The target is a chorismate--pyruvate lyase family protein from Commensalibacter.

Target sequence: MDSCLFNWQKCHRLQKQLSELEIDWLFGEGSLTQRLTLLSNHHFSLAVLSEKETYLREDEYVYLNIASSRKERVREVVLKGHNEPWVYARSVIIPDDKTSDTLIDIGQKPLGAILFTSNHFQRSELEAASYPIHLMPSLYRYDNLWARRSCFTSHQQKILVQEIFLPQFWSQTK

Starting minibinder sequence: GREKLIEILEELFEYVDSEPEAISEFYNEHADEVTDPRDQDIFELAFIVVNMGSKKLMKEILKALQ

Structure prediction before any mutation:
Amino acid sequence: MDSCLFNWQKCHRLQKQLSELEIDWLFGEGSLTQRLTLLSNHHFSLAVLSEKETYLREDEYVYLNIASSRKERVREVVLKGHNEPWVYARSVIIPDDKTSDTLIDIGQKPLGAILFTSNHFQRSELEAASYPIHLMPSLYRYDNLWARRSCFTSHQQKILVQEIFLPQFWSQTK
Amino acid sequence: GREKLIEILEELFEYVDSEPEAISEFYNEHADEVTDPRDQDIFELAFIVVNMGSKKLMKEILKALQ
């Protein structure tokens, strides 16, 4: 395998490279969708680009700690404010019941459906990276893209969310 | 606190399988109603799940909040 395409890093590693505004958006917790909706003065919209089961990138398999031989459900969207493209988002969805009930001893099985009766979902610490232009959809290819990622987990359910901020987003914040 | 989020998400559940525009309009209407940071994470997850069209995952989110 060639060198890693991505250098995903935590906030403290990037604080001297990025502006305060960039740090605030790349590492701001809470709902990005809510922040974008408010920033757009409630003129938020979403366009679906694709949804399919497909093989993942190597950095995605490593981050999710899953076998690289599996196709997973991938959804790509563009989040818009005032009908301008602000964020390209790529999500990977790993359902809880990938294994049968008979495979409890693998260690990847959650503590079971019991946890669904409680408030036990978690969001991972945000990481950011420069996003390679060739991985962008053709309509949204720009130089110098910054992306963030986090993973929502509940038992063995995992949803990786990657959000790539487009130049139109940054220009409206100036 | 959490009861407002549950009301919002129960209404959002009816938008599973809706067009992206309808889901976006829902979020435009309710965006400023969720203020607790932990509830905001759940609200974001629900946005992703409803846009995926997954009734199963939406039900699991609602069940976990009950």
């Amino acid at each position: 395998m060639d060198s890693c395409l991505f250098n995903w890093q935590k906030c403290h590693r990037l604080q001297k490279q990025l502006s305060e505004l960039e740090i605030d958006w790349l590492f701001g917790e809470g709902s990005l969708t809510q922040r974008l909706t408010l920033l757009s003065n409630h003129h938020f919209s979403l366009a679906v680009l694709s949804e399919k089961e497909t093989y993942l990138r190597e950095d995605e398999y490593v981050y999710l700690n899953i076998a690289s031989s599996r196709k997973e459900r991938v959804r790509e969207v563009v989040l818009k404010g005032h009908n301008e493209p602000w964020v390209y988002a790529r999500s990977v969805i790993i359902p809880d019941d990938k294994t049968s009930d008979t495979l409890i001893d693998i260690g990847q099985k959650p503590l079971g459906a019991i946890l669904f009766t409680s408030n036990h979902f978690q969001r991972s610490e945000l990481e950011a990276a420069s996003y390679p232009i060739h991985l962008m959809p053709s309509l949204y290819r720009y130089d110098n893209l910054w992306a963030r990622r986090s993973c929502f987990t509940s038992h063995q359910q995992k949803i990786l969310v990657q959000e790539i901020f487009l130049p139109q987003f940054w220009s409206q914040t100036k | 606190g959490r009861e407002k989020l549950i009301e919002i998400l129960e209404e959002l559940f009816e938008y599973v399988d809706s067009e992206p525009e309808a889901i976006s309009e829902f979020y435009n209407e309710h965006a400023d109603e969720v203020t607790d940071p932990r509830d905001q994470d759940i609200f974001e997850l629900a946005f992703i799940v409803v846009n995926m069209g997954s009734k199963k995952l939406m039900k699991e989110i609602l069940k976990a909040l009950q």

All structures and binding outcomes here come from computation, and none has been measured.

## Variant 1: D32Y

For the D32Y variant, the interface is predicted to bind far worse than that of the parent sequence, the best design so far. The binder's D32 sits in a loop and only grazes target Q34, L38 and H42. With tyrosine there, the complex cannot be modelled reliably. Such light contacts do not explain the loss, though the loop may not accommodate a bulky ring.

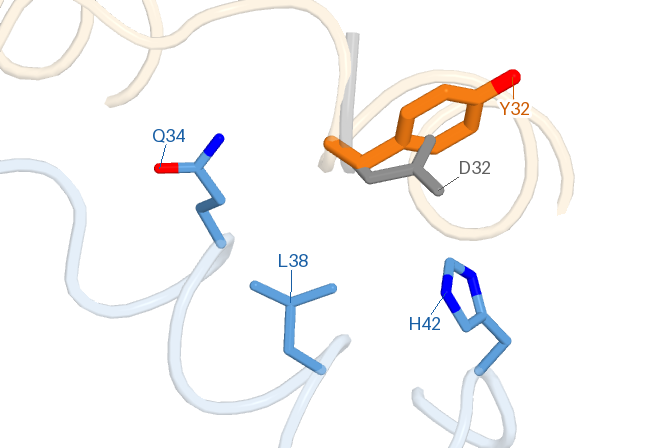
D32Y near target Q34, L38 and H42, with the old side chain gray, the new one orange and target residues blue. In every panel, a dashed line is a polar contact in that particular model; the discussion ignores those that don't recur across predictions.

## Variant 2: M52R

With M52R, the binder is predicted to bind much less tightly. M52, in binder helix 3, lies against target R73 and I93 and hydrogen-bonds to R73 through its backbone. The arginine variant finds no dependable placement, plausibly because it brings a positive charge up to target R73 and R75.

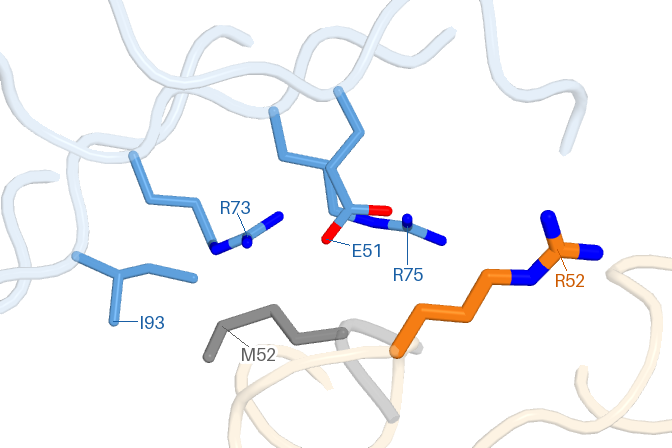
M52R with target E51, R73, R75 and I93.

## Variant 3: I42V and E44D

Applied to the parent sequence, I42V and E44D disfavor predicted binding. Both lie in binder helix 3, where position 42 has no lasting target contact before or after. Binder E44 hydrogen-bonds to the side chains of target S31 and T33 and to the T33 backbone. The shorter D44 keeps these bonds and also reaches the backbone of target L32, while binder S24 slips off target F44. The contacts give no clear reason for the decline.

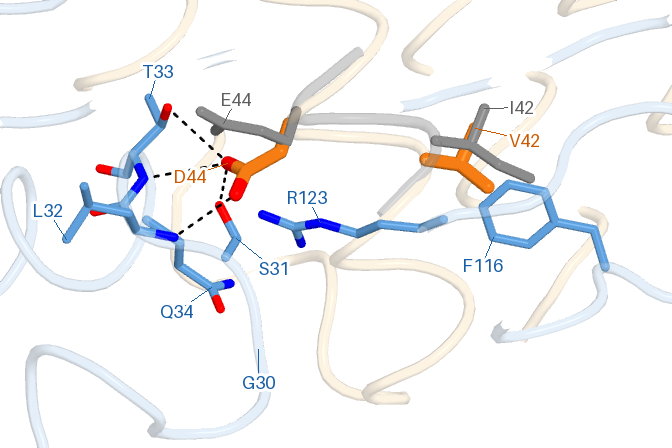
I42V and E44D with target G30 through Q34, F116 and R123.

## Variant 4: N28D and L45F

For N28D with L45F, the predicted outcome is a large loss of affinity. N28, in binder helix 2, hydrogen-bonds to the backbone of target H42 and F44, while binder L45, in helix 3, rests on target F121 and F152. The variant yields no trustworthy complex. Aspartate lacks asparagine's hydrogen-bond donor, and phenylalanine may crowd the target's rings, so either could be responsible.

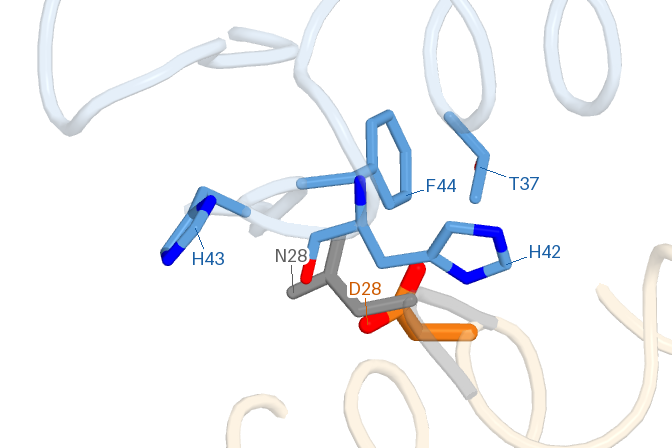
N28D with target T37, H42, H43 and F44.

## Variant 5: E44P

For the E44P variant, the interface is computed to bind far worse. No reliable bound arrangement emerges. Proline cannot reproduce glutamate's hydrogen bonds to target S31 and T33, and it probably also distorts binder helix 3.

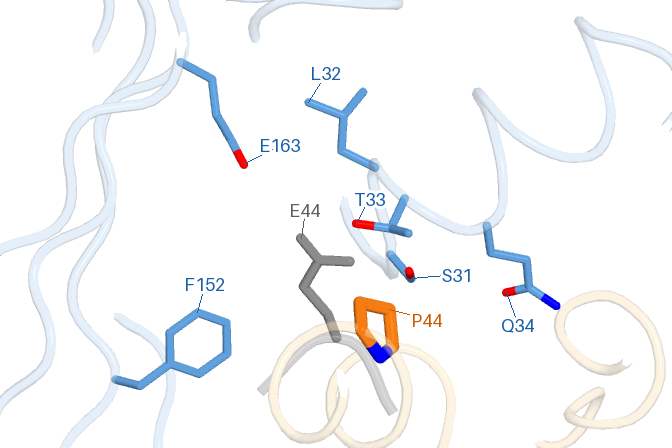
E44P laid onto the earlier design's pose, with target S31 through Q34, F152 and E163.

## Variant 6: E44D

With E44D alone, the binder is expected to bind much less tightly. Its D44 hydrogen-bonds to target S31 and the L32 backbone but loses the bonds to T33. Aspartate is one carbon shorter than glutamate and seems to reach this site less dependably. The contacts do not reveal why adding I42V in variant 3 preserves the T33 bonds and softens the loss.

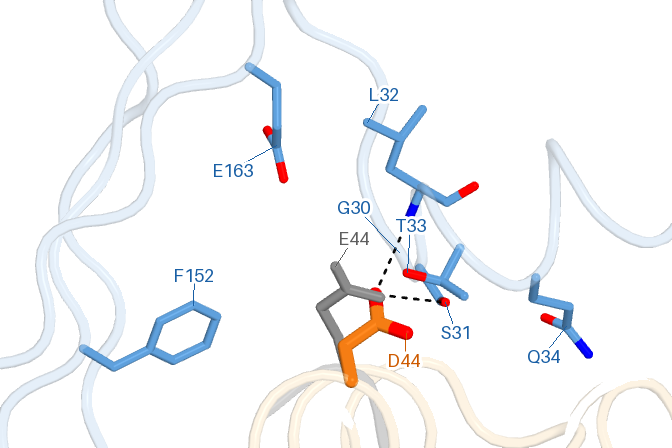
E44D with target G30 through Q34, F152 and E163.

## Variant 7: S24R

Applied to the parent sequence, S24R strongly disfavors predicted binding. S24, in binder helix 2, fits against the target strand at F44 and S45 and hydrogen-bonds to the L46 backbone. Arginine leaves the binder without a credible placement, which suggests there is little room for a long, charged side chain.

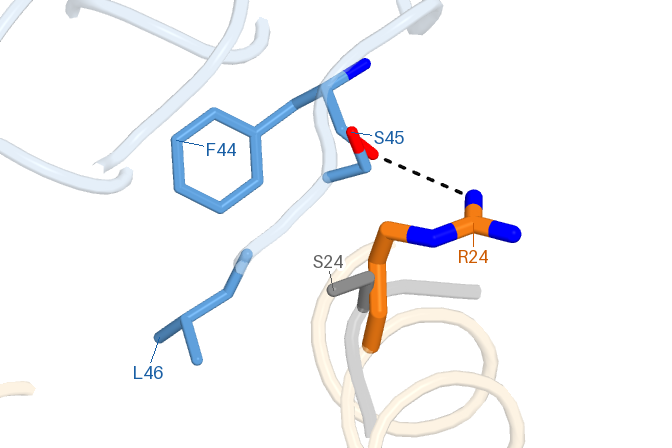
S24R with target F44, S45 and L46.

## Variant 8: F47Y and I48Y

F47Y and I48Y together give a large predicted loss of affinity. In binder helix 3, F47 contacts target T33, F44 and L46, whereas Y47 gives up T33. Binder I48 only brushes target F152, I159 and V161, whereas Y48 presses on V161 and hydrogen-bonds to E163. The added bulk and hydroxyls may fit this largely hydrophobic surface poorly, but the two effects cannot be separated.

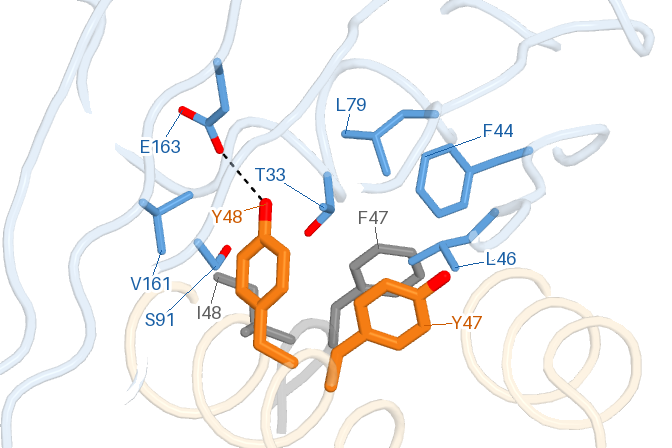
F47Y and I48Y with target T33, F44, L46, L79, S91, V161 and E163.

## Variant 9: D41Q and E60Q

For the D41Q and E60Q variant, the interface is predicted to bind better. In binder helix 3, D41 forms a salt bridge with target R123, while Q41 instead lies against target G30. In binder helix 4, E60 hydrogen-bonds to target Q157, while Q60 merely skims target F121.

Losing these polar contacts does not explain a gain. Neutral amides may cost less to pull out of water than carboxylates, though neither change is tested alone. Both are carried into the new parent sequence.

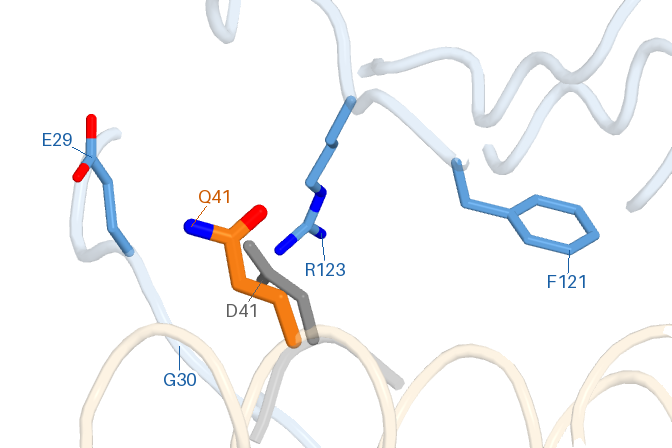
D41Q with target E29, G30, F121 and R123.

## Variant 10: S24V and N28M

With S24V and N28M, the binder is predicted to bind much less tightly. Its V24 keeps contact with target F44 but loses S45 and the bond to the L46 backbone. Its M28 touches target T37, H42 and F44 without any of asparagine's hydrogen bonds. Nonpolar contact seems a poor substitute for bonding to the target's backbone, although the responsibility cannot be divided.

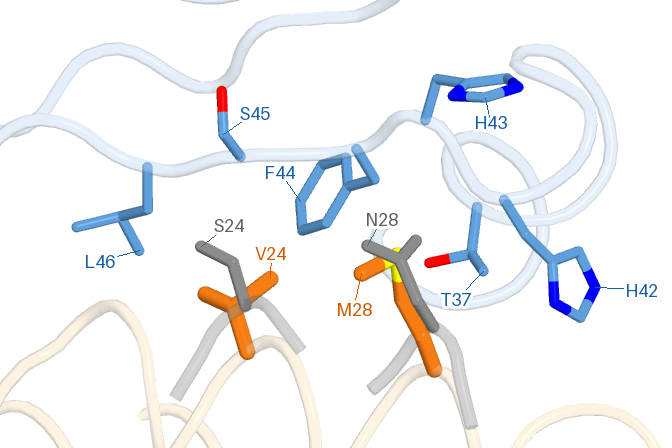
S24V and N28M with target T37 and H42 through L46.

## Variant 11: Y27H and E44Q

Applied to the parent sequence, Y27H and E44Q strongly disfavor computed binding. Y27, in binder helix 2, rests on target T33, and H27 adds hydrogen bonds to target T33 and T37. Binder Q44 keeps the bond to target S31 and gains bonds to E163 and the L32 backbone, but loses those to T33. The new bonds apparently fail to compensate, though either change could contribute.

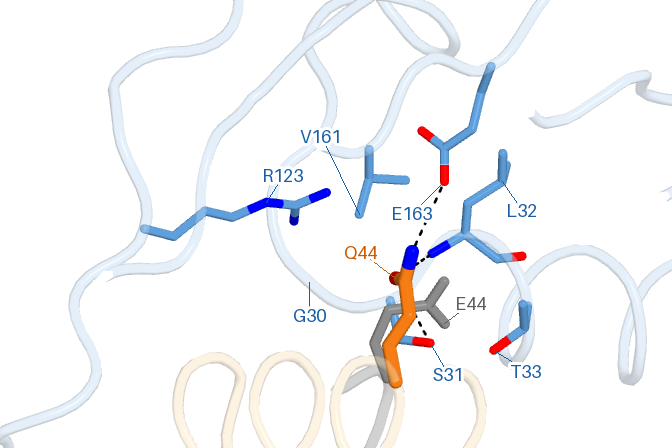
E44Q with target G30 through T33, R123, V161 and E163.

## Variant 12: M52Y

For M52Y, the predicted outcome is a large loss of affinity. Binder Y52 contacts target R73 and I93, but a side-chain hydrogen bond to R73 replaces the one methionine makes through its backbone. Binder Q40 also loses its bond to target Q34. Accommodating the tyrosine may nudge helix 3 out of position.

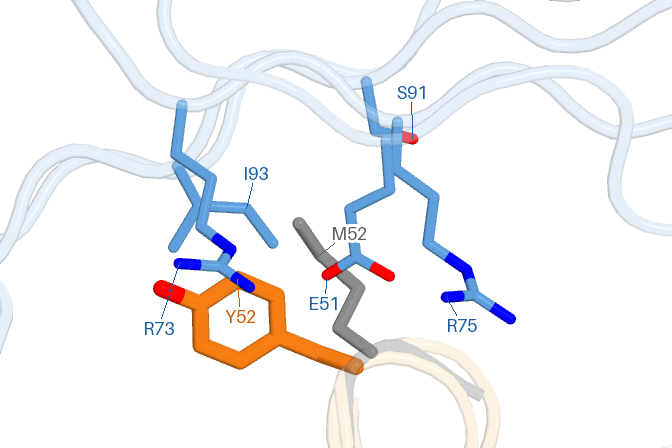
M52Y with target E51, R73, R75, S91 and I93.

## Variant 13: S24T

For the S24T variant, the interface is predicted to bind better. Binder T24 keeps contact with target F44 and S45 and trades serine's hydrogen bond to the L46 backbone for packing against L46. Binder I48 also settles onto target F152. Threonine's extra methyl probably fills a small space too tight for arginine. S24T joins the parent sequence.

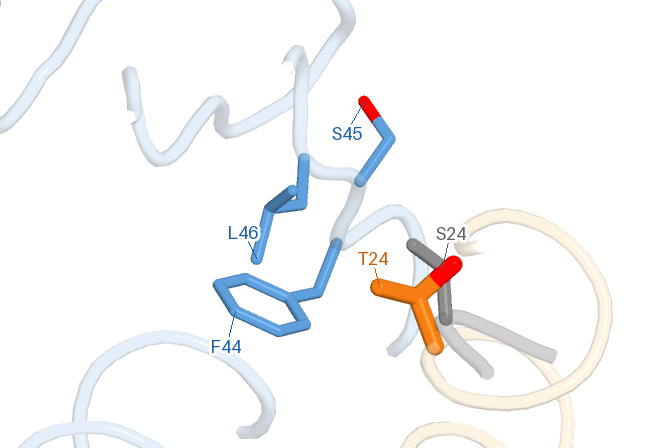
S24T with target F44, S45 and L46.

## Variant 14: A31V and Q41R

With A31V and Q41R, the binder is expected to bind much less tightly. A31, in binder helix 2, nestles against target T37 and L38 and bonds through its backbone to Q34. Valine loses that bond and the L38 contact. Binder R41 leaves target G30 and brings its positive charge near target R123. The binder shifts on the target, perhaps through crowding, repulsion or both.

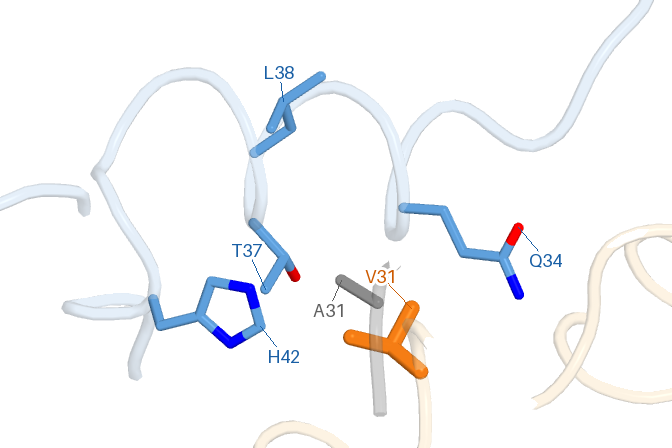
A31V with target Q34, T37, L38 and H42.

## Variant 15: R38E and M52F

Applied to the parent sequence, R38E and M52F are roughly neutral for predicted binding. Position 38, in binder helix 3, hardly meets the target with either charge. Binder F52 preserves the backbone bond to target R73 and spreads across R73, R75, S91 and I93. A ring without tyrosine's hydroxyl thus seems tolerable, at least in this pairing. Neither change is kept.

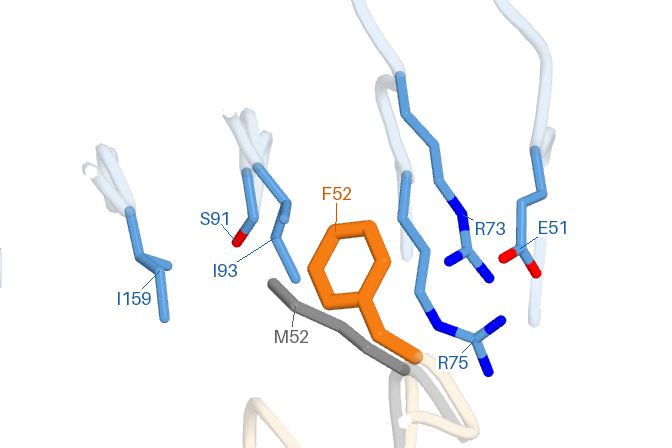
M52F with target E51, R73, R75, S91, I93 and I159.

## Variant 16: Q41N and M52F

Q41N with M52F gives essentially no change in predicted affinity. Binder N41 stays against target G30 and adds hydrogen bonds to its backbone and to target R123. Binder F52 again retains the backbone bond to target R73. The extra bonds bring no net gain, and the parent sequence stands.

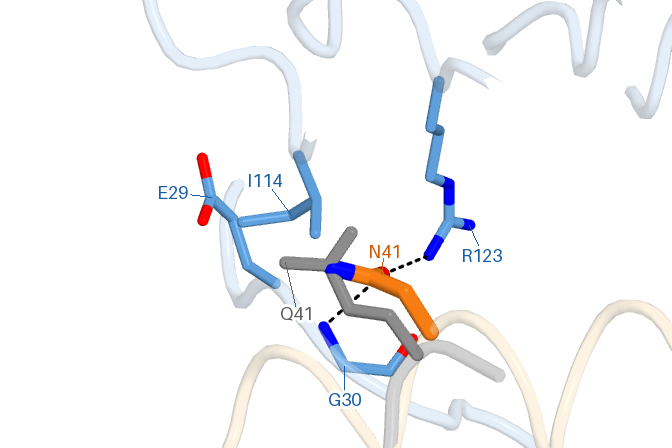
Q41N with target E29, G30, I114 and R123.

## Variant 17: A31N and M52Y

For the A31N and M52Y variant, the interface is predicted to bind far worse. Binder N31 keeps the backbone bond to target Q34 but loses contact with L38. Binder Y52 again lacks the backbone bond to target R73, and binder Q40 again lets go of Q34. Since M52Y is costly alone, this says little about A31N.

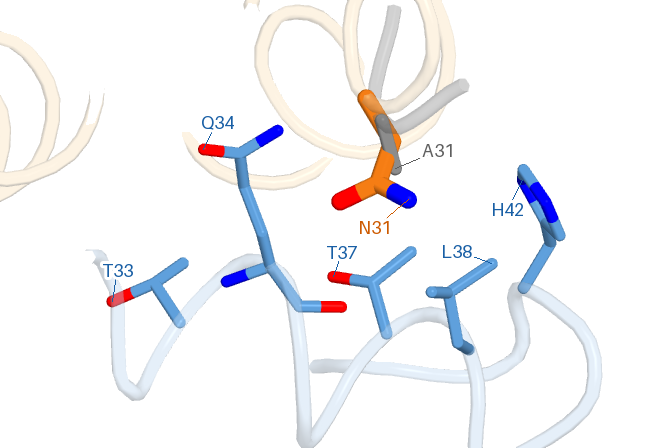
A31N with target T33, Q34, T37, L38 and H42.

## Variant 18: E44Q

With E44Q alone, the binder is computed to bind much less tightly. Its Q44 replaces the like-charge encounter with target E163 by a hydrogen bond, yet loses the bonds to T33. Glutamine has the same reach as glutamate, so the charge probably matters. Target S31, L32 and T33 offer hydroxyls and backbone NH groups at the start of a helix, a natural site for a carboxylate.

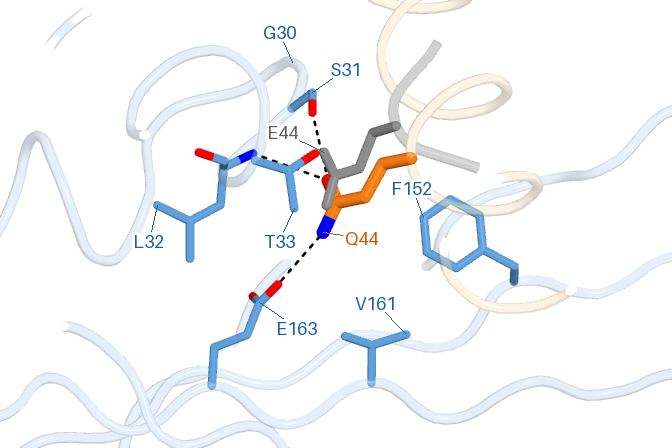
E44Q with target G30 through T33, F152, V161 and E163.

## What the target wants from a binder

The best design is variant 13, which carries S24T, D41Q and E60Q. It has a confidently modelled interface and is predicted to bind far better than the starting design.

Final sequence: GREKLIEILEELFEYVDSEPEAITEFYNEHADEVTDPRDQQIFELAFIVVNMGSKKLMKQILKALQ

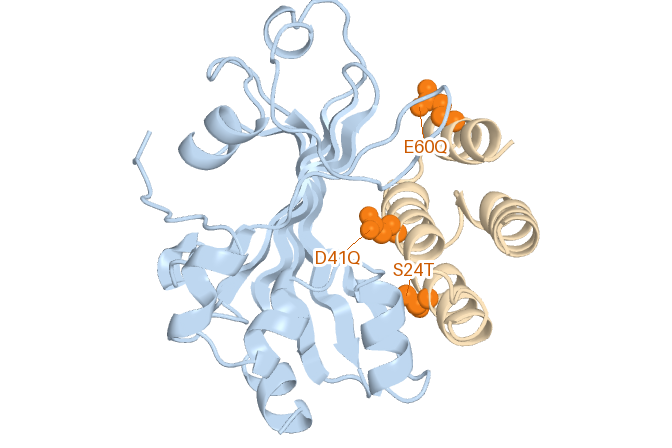
The final complex, with the target pale blue, the binder pale orange and side chains that differ from the start as orange spheres.

The predictions favor glutamate at binder position 44, bonding to target S31, L32 and T33. Aspartate, glutamine and proline all fare worse. Along target H42 through L46, they favor a compact threonine at binder position 24 and, on evidence from paired changes only, asparagine at 28 and alanine at the nearby 31.

The modelled hydrophobic contacts come largely from binder L45, F47 and I48, against target F44, L46, F121, F152 and I159. Paired changes that enlarge these side chains are disfavored. Binder position 52 suits methionine or apparently phenylalanine, with its backbone bond to target R73 intact. Neutral amides at binder positions 41 and 60 are favored together.

The predictions argue against arginine at binder positions 24 and 52, and probably 41, and against tyrosine at 32 and 52. Throughout, they favor preserving the existing fit over simply adding hydrogen bonds.